# Editing a minibinder against high-potential iron-sulfur protein

The target is a bacterial high-potential iron-sulfur protein.

Target sequence: MSSNTPDNSRRRLLKMAATGALLAPFAKFTSQAAYAGGHEKKLELDNPQAKALQYVHVATESTSPLYKDGSICGNCIQWKGGDAEWGQCVLFAGVVVANAGWCSAWAKG

Starting binder sequence: SFFDFMAAFGARAPKGTLEPFLQVREHFIVRLRRELRKDDPNPKIIKLLLSQIEILTAMIEAAANS

Structure prediction before any mutation:
């Protein structure tokens, strides 16, 4: 019993939503602590992962050769924020990213 | 006990949290292959895609070992 492959990856009940993804069944405390109370904290541009993925708050300000016109977080497969101006992206746990933003990991949703 | 041990192994959160990063790296690899097949591949894009793949690999390894 219990030694299944981590079916818990199916807790991509999406809408838990990026905010709740950190309540991932195994790492409840760690995820919860990263999320607790400070939700809606905006991803900082100087965050090392944000820099590594060339994140910008406004997509058209990107200077990346990978940027394609029309690409925004809001139409990215990793976006979980619906119509919100700032929402969750599965790549940036514990913070929100701009709907109008972009990063190099963008993929059409 | 052995079952507790197996539960911890089977419950390794990194697999579930790694999947988006693995998919992103695969998308970079696909995009790299597409660029390499072009009649006039852009070396700046190739270099950047390789760099992004390397970064994602490091992130995946760090997450898998945490």
């Amino acid at each position: 019993m219990s030694s299944n492959t981590p079916d818990n990856s199916r807790r991509r009940l999406l809408k838990m939503a990026a905010t709740g993804a950190l309540l991932a069944p195994f790492a409840k405390f760690t995820s919860q602590a990263a999320y607790a109370g400070g939700h809606e904290k905006k991803l900082e541009l100087d965050n090392p992962q944000a820099k590594a993925l060339q994140y910008v708050h406004v997509a058209t300000e990107s200077t990346s050769p990978l940027y394609k016109d029309g690409s925004i977080c809001g139409n990215c497969i990793q976006w979980k924020g619906g119509d919100a101006e700032w929402g969750q992206c599965v790549l940036f746990a514990g913070v929100v990213v701009a709907n109008a933003g972009w990063c190099s990991a963008w993929a059409k949703g | 006990s052995f079952f507790d041990f197996m539960a911890a192994f089977g419950a390794r959160a990194p697999k579930g949290t790694l999947e988006p990063f693995l998919q992103v790296r695969e998308h970079f690899i696909v995009r790299l292959r597409r660029e390499l097949r072009k009649d006039d591949p852009n070396p700046k894009i190739i270099k950047l895609l390789l760099s992004q793949i390397e970064i994602l690999t490091a992130m995946i390894e760090a997450a898998a070992n945490s």

Every structure and outcome here comes from a model's prediction, and none from an experiment.

1. What is your verdict on the binder edit A11S: a help, a hindrance, or neither for binding? Neither, really, by prediction. Position 11 lies in the binder's first helix, where neither alanine nor serine keeps a steady contact with the target, so the added hydroxyl appears to have no partner there. The starting design remains the running best.

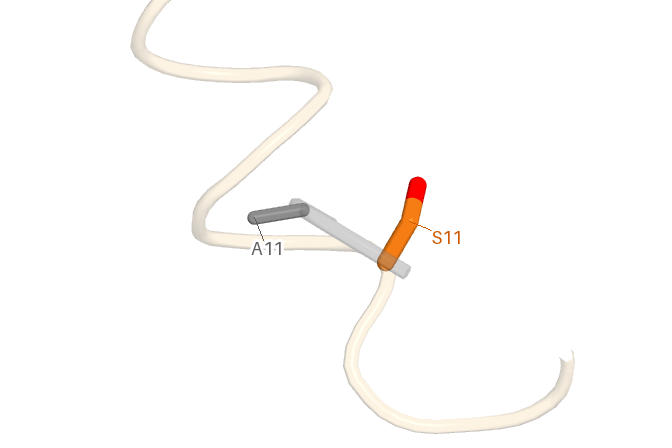
A11S, with the old side chain in gray and the new in orange; target residues, blue in other close-ups, are too distant to appear. Only one of the repeated predictions is pictured each time, with dashes for its possible hydrogen bonds; some don't hold up in repeat predictions, and the text doesn't count them.

2. Good or bad for binding: A13G with Q52K? Bad, the model predicts. Binder Q52, in the third helix, hydrogen bonds to target S104 and the backbone of target A52, while the binder's loop residue A13 has no lasting contact. The edited binder cannot be placed reliably on the target, so contacts cannot explain the loss or assign it to either edit. Both are dropped.

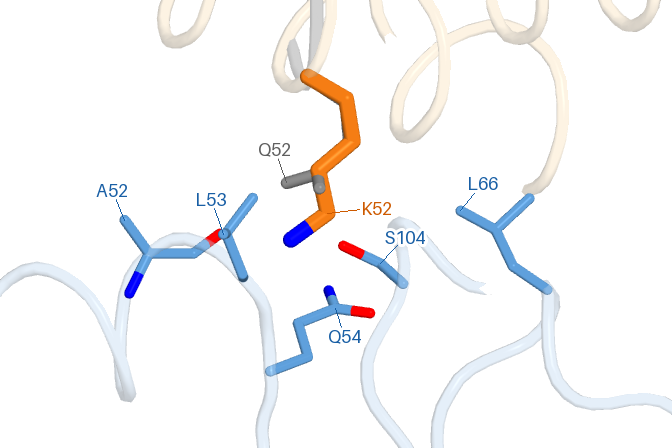
Q52K laid onto the earlier pose, beside target A52, L53, Q54, L66 and S104.

3. Is the interaction likely to be reinforced by F28Y with L48I? No, likely undermined. In the binder's second helix, Y28 rests against target S104 as phenylalanine does, and adds hydrogen bonds to the backbone of S104 and A105. In the third helix, L48 meets target Q54, P65 and L66, whereas I48 keeps only L66. The binder shifts, bringing its M59 against target L53. The new contacts apparently fail to offset the altered fit, and neither edit is kept.

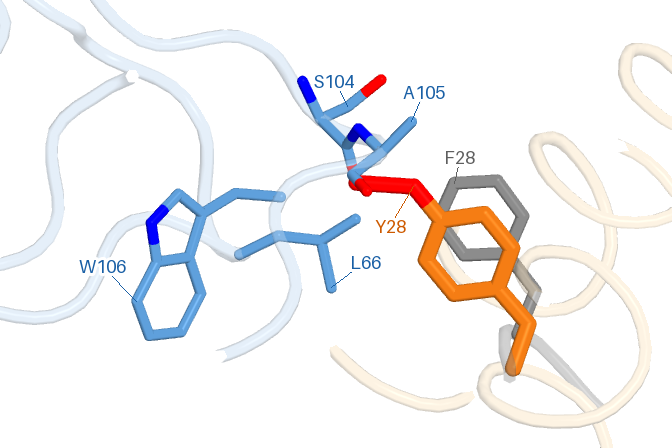
F28Y beside target L66, S104, A105 and W106.

4. Could F9L, P20N and L48A together weaken the interaction? Unlikely; they are predicted to strengthen it greatly. In the binder's second helix, N20 retains proline's contact with target V90 and adds a hydrogen bond to its backbone, which proline cannot donate. The small A48 gives up target Q54 but still sits against P65 and L66. Binder position 9 stays out of the interface.

The pose adjusts, and binder F28, Q52 and M59 gain packing against target A105, S104 and L53, respectively. Less bulk at 48 may let the helices settle more snugly, though no single edit can take the credit. All three enter the running best.

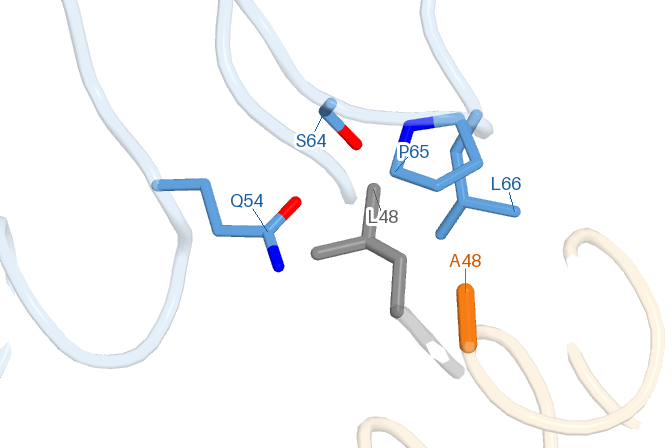
L48A beside target Q54, S64, P65 and L66.

5. How is binding affected by F21T with F28L? Very negatively, according to the prediction. Both phenylalanines project from the binder's second helix, F21 onto target L91 and F28 onto target S104 and A105. Without them the model finds no dependable arrangement for the complex. Losing two broad aromatic faces plausibly removes much of the nonpolar packing, although their separate shares are unknown. The running best keeps both rings.

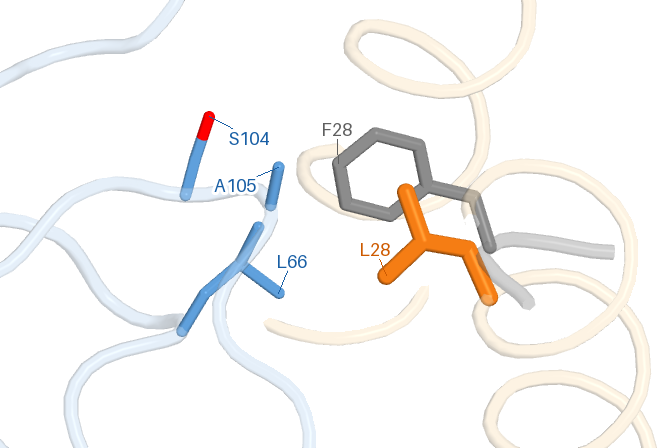
F28L beside target L66, S104 and A105.

6. How does the L56M design fare against the target compared with the running best? It fares better in the model. Leucine and methionine at this third-helix position both just graze target L53. The pose moves, and binder M59 loses its own packing against that residue. A flexible, unbranched side chain may be easier to accommodate here, but the contacts do not explain the gain. L56M is carried forward.

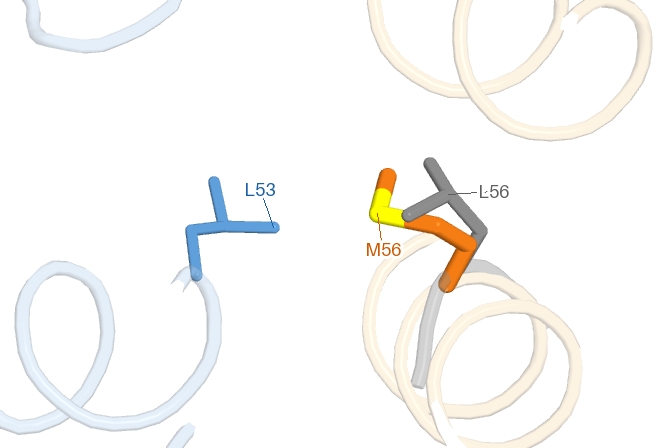
L56M beside target L53, with the old binder laid onto the new pose.

7. Would you call T17Q with I55V a help, a hindrance, or neither? A help to predicted binding. In the binder's second helix, T17 has no stable contact, while the longer Q17 brushes the target loop from V90 to A93. In the third helix, V55 keeps isoleucine's contact with target A52 using one carbon fewer. The pose shifts, and binder M59 regains target L53. Either the longer reach or the reduced bulk could be responsible, and both edits join the running best.

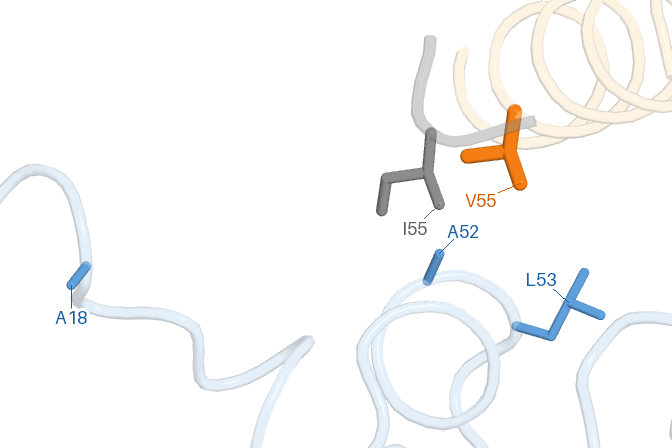
I55V beside target A18, A52 and L53.

8. Is H27F with R31H good or bad for binding? Bad, as modelled. Both edits lie in the binder's second helix. F27 turns a light touch on target A107 into real packing, but H31 loses arginine's glancing contacts with target L66, S104 and W106, and the binder shifts. Arginine's length may matter more than those faint contacts suggest, though the new ring could also be at fault. The pair is discarded.

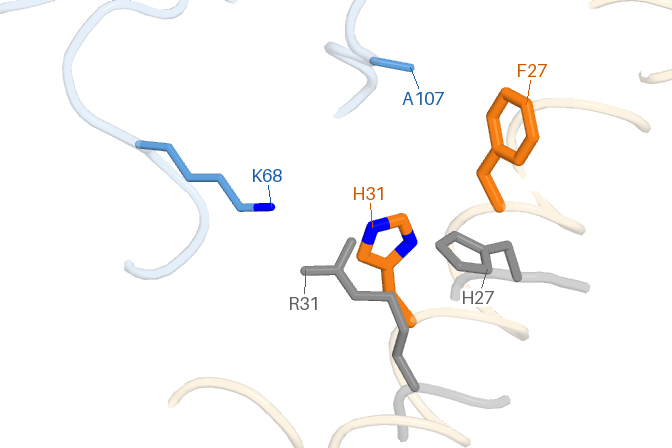
H27F and R31H near target K68 and A107, with the old binder superimposed on the new pose.

9. Are I45Q and A48R likely to reinforce the interaction? No, they are expected to undermine it severely. In the third helix, Q45 loses isoleucine's slight contact with target P65 and L66. R48 leaves target P65, lies against L66 and K68, and hydrogen bonds to the L66 backbone. The binder adopts a different pose, which suggests that a long, charged side chain fits poorly where alanine sits, although I45Q may contribute. Neither edit stays.

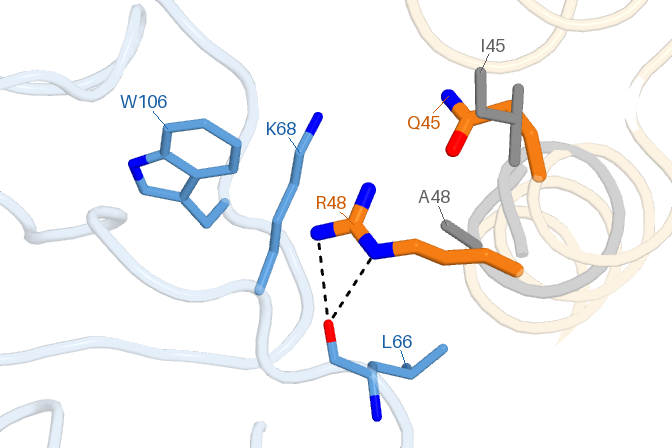
A48R and I45Q near target L66, K68 and W106, with the old binder laid onto the new pose.

10. Could R31N, L49F and V55I weaken the interaction? Yes, the model suggests they do. N31 lacks arginine's light contacts with the target. In the third helix, F49 meets target L66 as leucine does, and I55 still meets target A52, but the pose moves. Extra bulk at 49 and 55 finds no new partners and may push the helix aside, though the shortening at 31 could matter too. The running best stands.

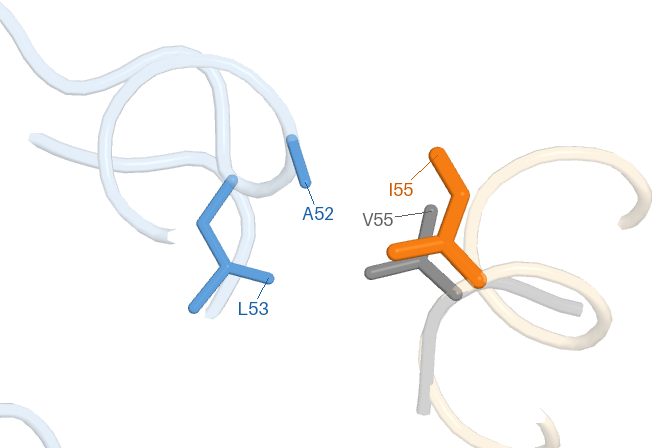
V55I beside target A52 and L53.

11. How is binding affected by R12A with I45V? It isn't, really, in the prediction. The binder's loop position 12 makes no steady contact with either side chain. V45 rests against target P65, whereas isoleucine only skims P65 and L66. This small exchange at the edge of the interface seems to count for little, and the edits are not adopted.

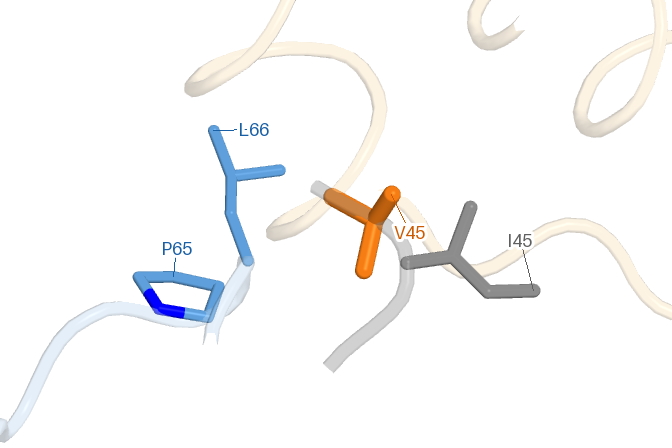
I45V beside target P65 and L66, with the old binder superimposed on the new pose.

12. How does a design with F2E, L49M and V55M fare against the running best? Its predicted binding is far worse. Position 2, in the first helix, has no stable target contact before or after. M49 and M55 keep the same target partners, L66 and A52, yet the pose shifts and binder M59 loses target L53. A longer side chain at 55 may interfere with that neighboring contact, but its effect is not isolated. All three edits are set aside.

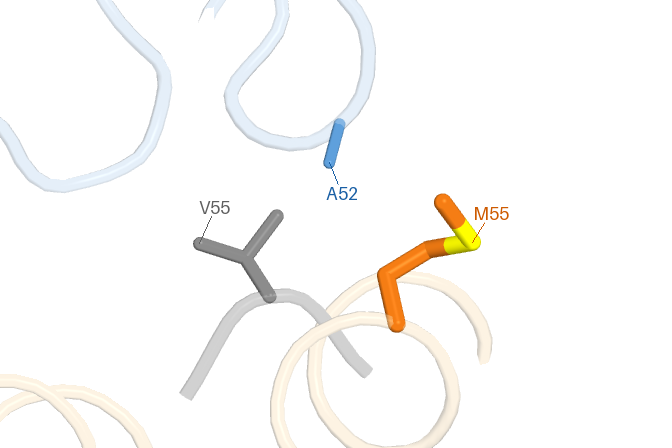
V55M beside target A52, with the old binder laid onto the new pose.

13. What is your verdict on R12A alone: a help, a hindrance, or neither? Neither, as computed. Arginine and alanine alike stay out of lasting contact with the target, so the positive charge on this binder loop appears dispensable for the interface. The running best retains R12.

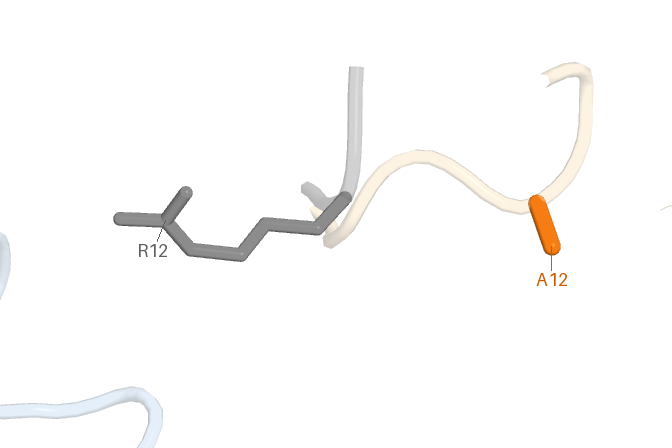
R12A with the old binder laid onto the new pose and no target residue near enough to draw.

14. Good or bad for binding: K15R with I45V? Neither good nor bad, the model indicates. K15R trades one positive side chain for another in the second helix, without engaging the target. V45 this time only grazes target P65 and L66, just as isoleucine does, which suggests that its closer contact in design 11 is marginal. Nothing is carried forward.

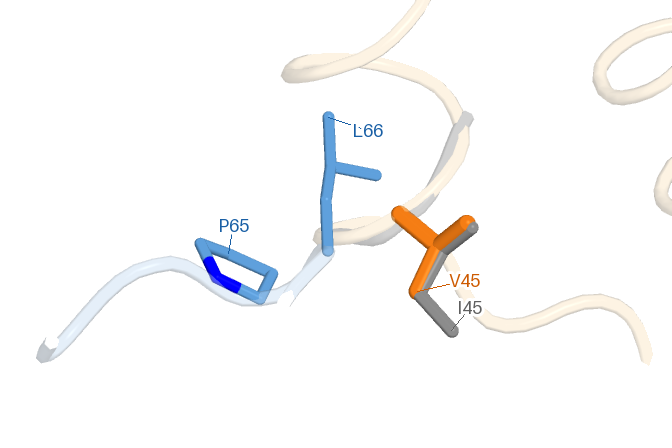
I45V beside target P65 and L66.

15. Is the interaction likely to be reinforced by F21Y, Q52K and T57N? No, it is predicted to stay much as it is. Y21 keeps an aromatic ring on target L91. K52 preserves the hydrogen bond to the backbone of target A52 and loses the one to S104, while lying against target Q54 and S104. Binder position 57, in the third helix, remains outside the interface, and binder A48 slips off target P65. Gains and losses seem to balance, and the running best is unchanged.

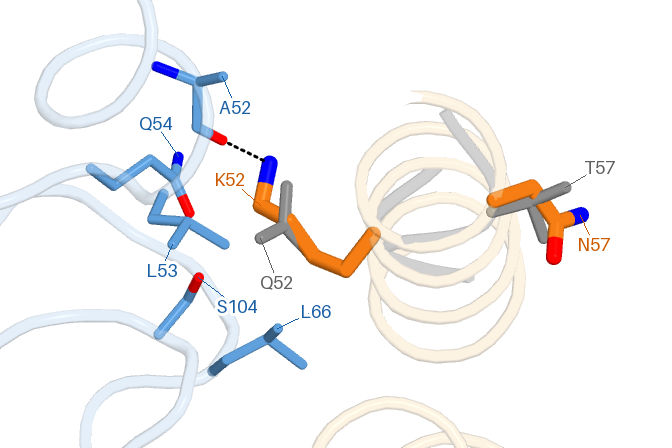
Q52K and T57N with target A52, L53, Q54, L66 and S104.

16. Could G16E with Q23R weaken the interaction? Unlikely; it is expected to stay similar. Neither of these second-helix positions holds a steady target contact in the running best. E16 gains none, and R23 reaches just far enough to brush target Q78 and V90. Both charges probably remain largely in solvent, and neither edit is kept.

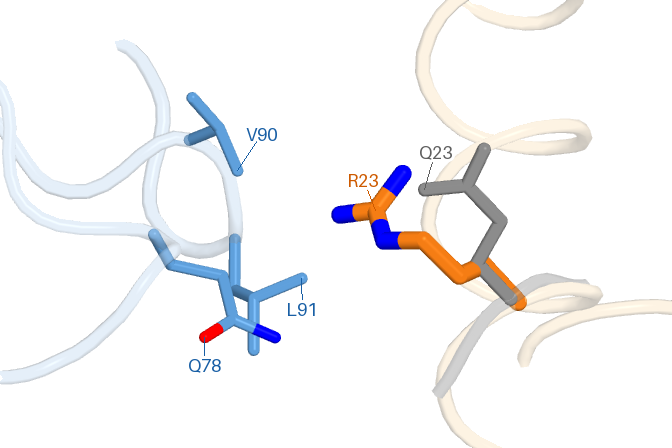
Q23R beside target Q78, V90 and L91.

17. How do G10K, N42D and I45V affect binding? Hardly at all, by prediction. K10 in the binder's first helix and D42 in a loop add charges at positions that stay clear of the target. V45 again settles against target P65 in place of isoleucine's faint contacts, with no evident benefit. The running best stays as it is.

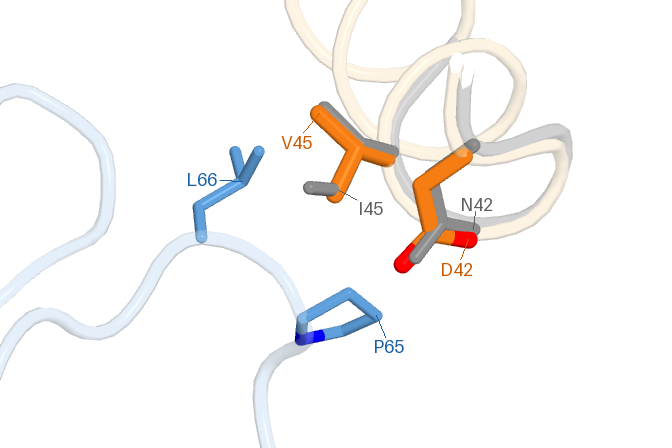
I45V and N42D with target P65 and L66.

18. Briefly, how does a design with A13G, Q23R and Q52K fare compared with the running best? About equally, in the model. Binder positions 13 and 23 have no firm contact before or after. K52 keeps the backbone hydrogen bond to target A52, swaps the bond to S104 for one to Q54, and lies against both of those residues. Binder A48 again loses target P65. A13G and Q52K are unfavorable together in design 2, so their effect seems to depend on the surrounding sequence. These edits are not retained.

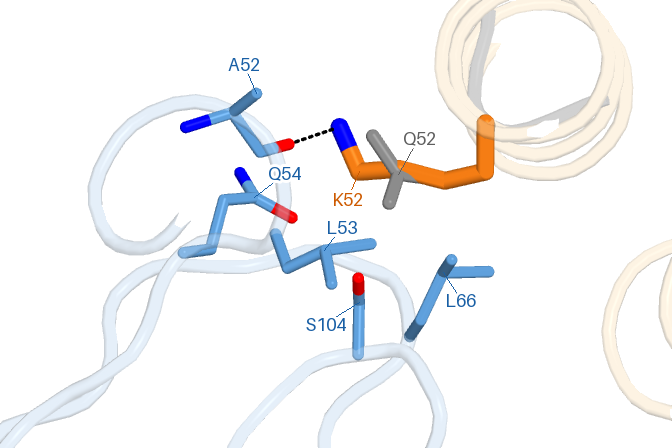
Q52K beside target A52, L53, Q54, L66 and S104.

19. Would you judge F28W a help, a hindrance, or neither for binding? A large hindrance, the model predicts. W28 still lies against target S104 and A105 and adds a hydrogen bond to the S104 backbone, but the binder is displaced. Because this edit stands alone, the loss belongs to tryptophan, whose double ring is probably too large for the site. F28 stays.

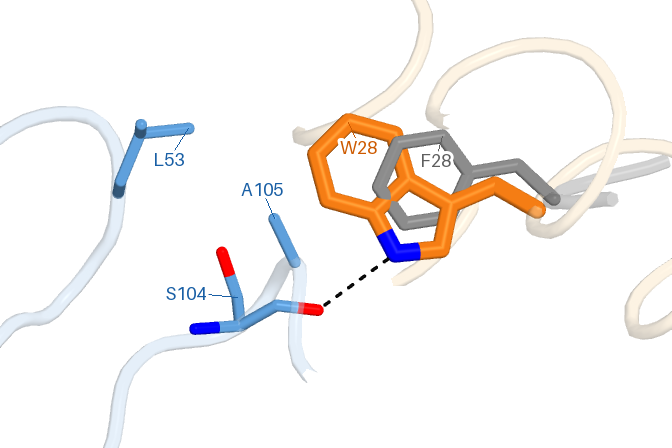
F28W beside target L53, S104 and A105, with the old binder laid onto the new pose.

The best design overall is design 7, which carries F9L, T17Q, P20N, L48A, I55V and L56M. Its predicted binding is far better than that of the starting design, and its interface is modelled with confidence.

Final binder sequence: SFFDFMAALGARAPKGQLENFLQVREHFIVRLRRELRKDDPNPKIIKALLSQIEVMTAMIEAAANS

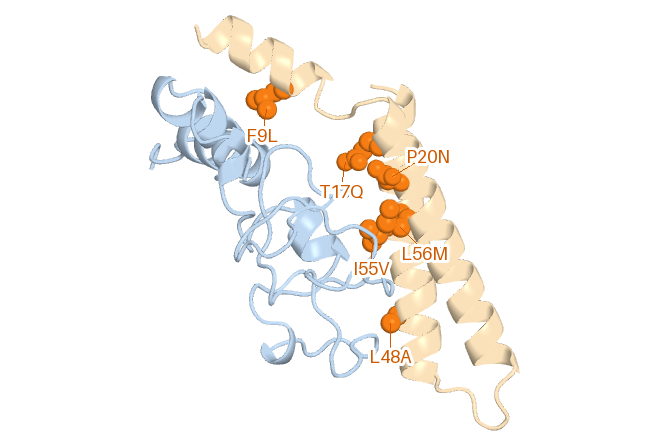
The final complex, with the target in pale blue, the binder in pale orange and the side chains that differ from the start as orange spheres.

Against this target, the predictions favor a mostly nonpolar face built from the binder's second and third helices. On the second helix, F21 and V24 cover target L91, V24 also meets A105, and F28 lies against target S104 and A105. Phenylalanine is preferred at 28, since every design with tyrosine, leucine or tryptophan there does worse, although only tryptophan is tested alone. Position 21 appears to accept either phenylalanine or tyrosine. Binder N20 sits against target V90, though its hydrogen bond from design 4 is not seen in the final interface.

On the third helix, the favored designs have small side chains at two positions: alanine at 48, against target P65 and L66, and valine at 55, against target A52. Both arrive alongside other edits, so the preference is an inference. Binder L49 adds nonpolar contact with target L66, and binder M59 spans target Q49 and L53. Methionine is favored over leucine at 56, despite its slight contact. Position 52 suits a hydrogen bond donor, with glutamine engaging target A52 and S104, and lysine tolerated only in later designs.

The predictions argue against enlarging binder positions 28, 48 or 55 and against removing both aromatic rings at 21 and 28. More tentatively, they favor keeping R31 and L49. They show little reward for changing charges away from the interface, and an added hydrogen bond does not appear to make up for a side chain that disturbs the fit.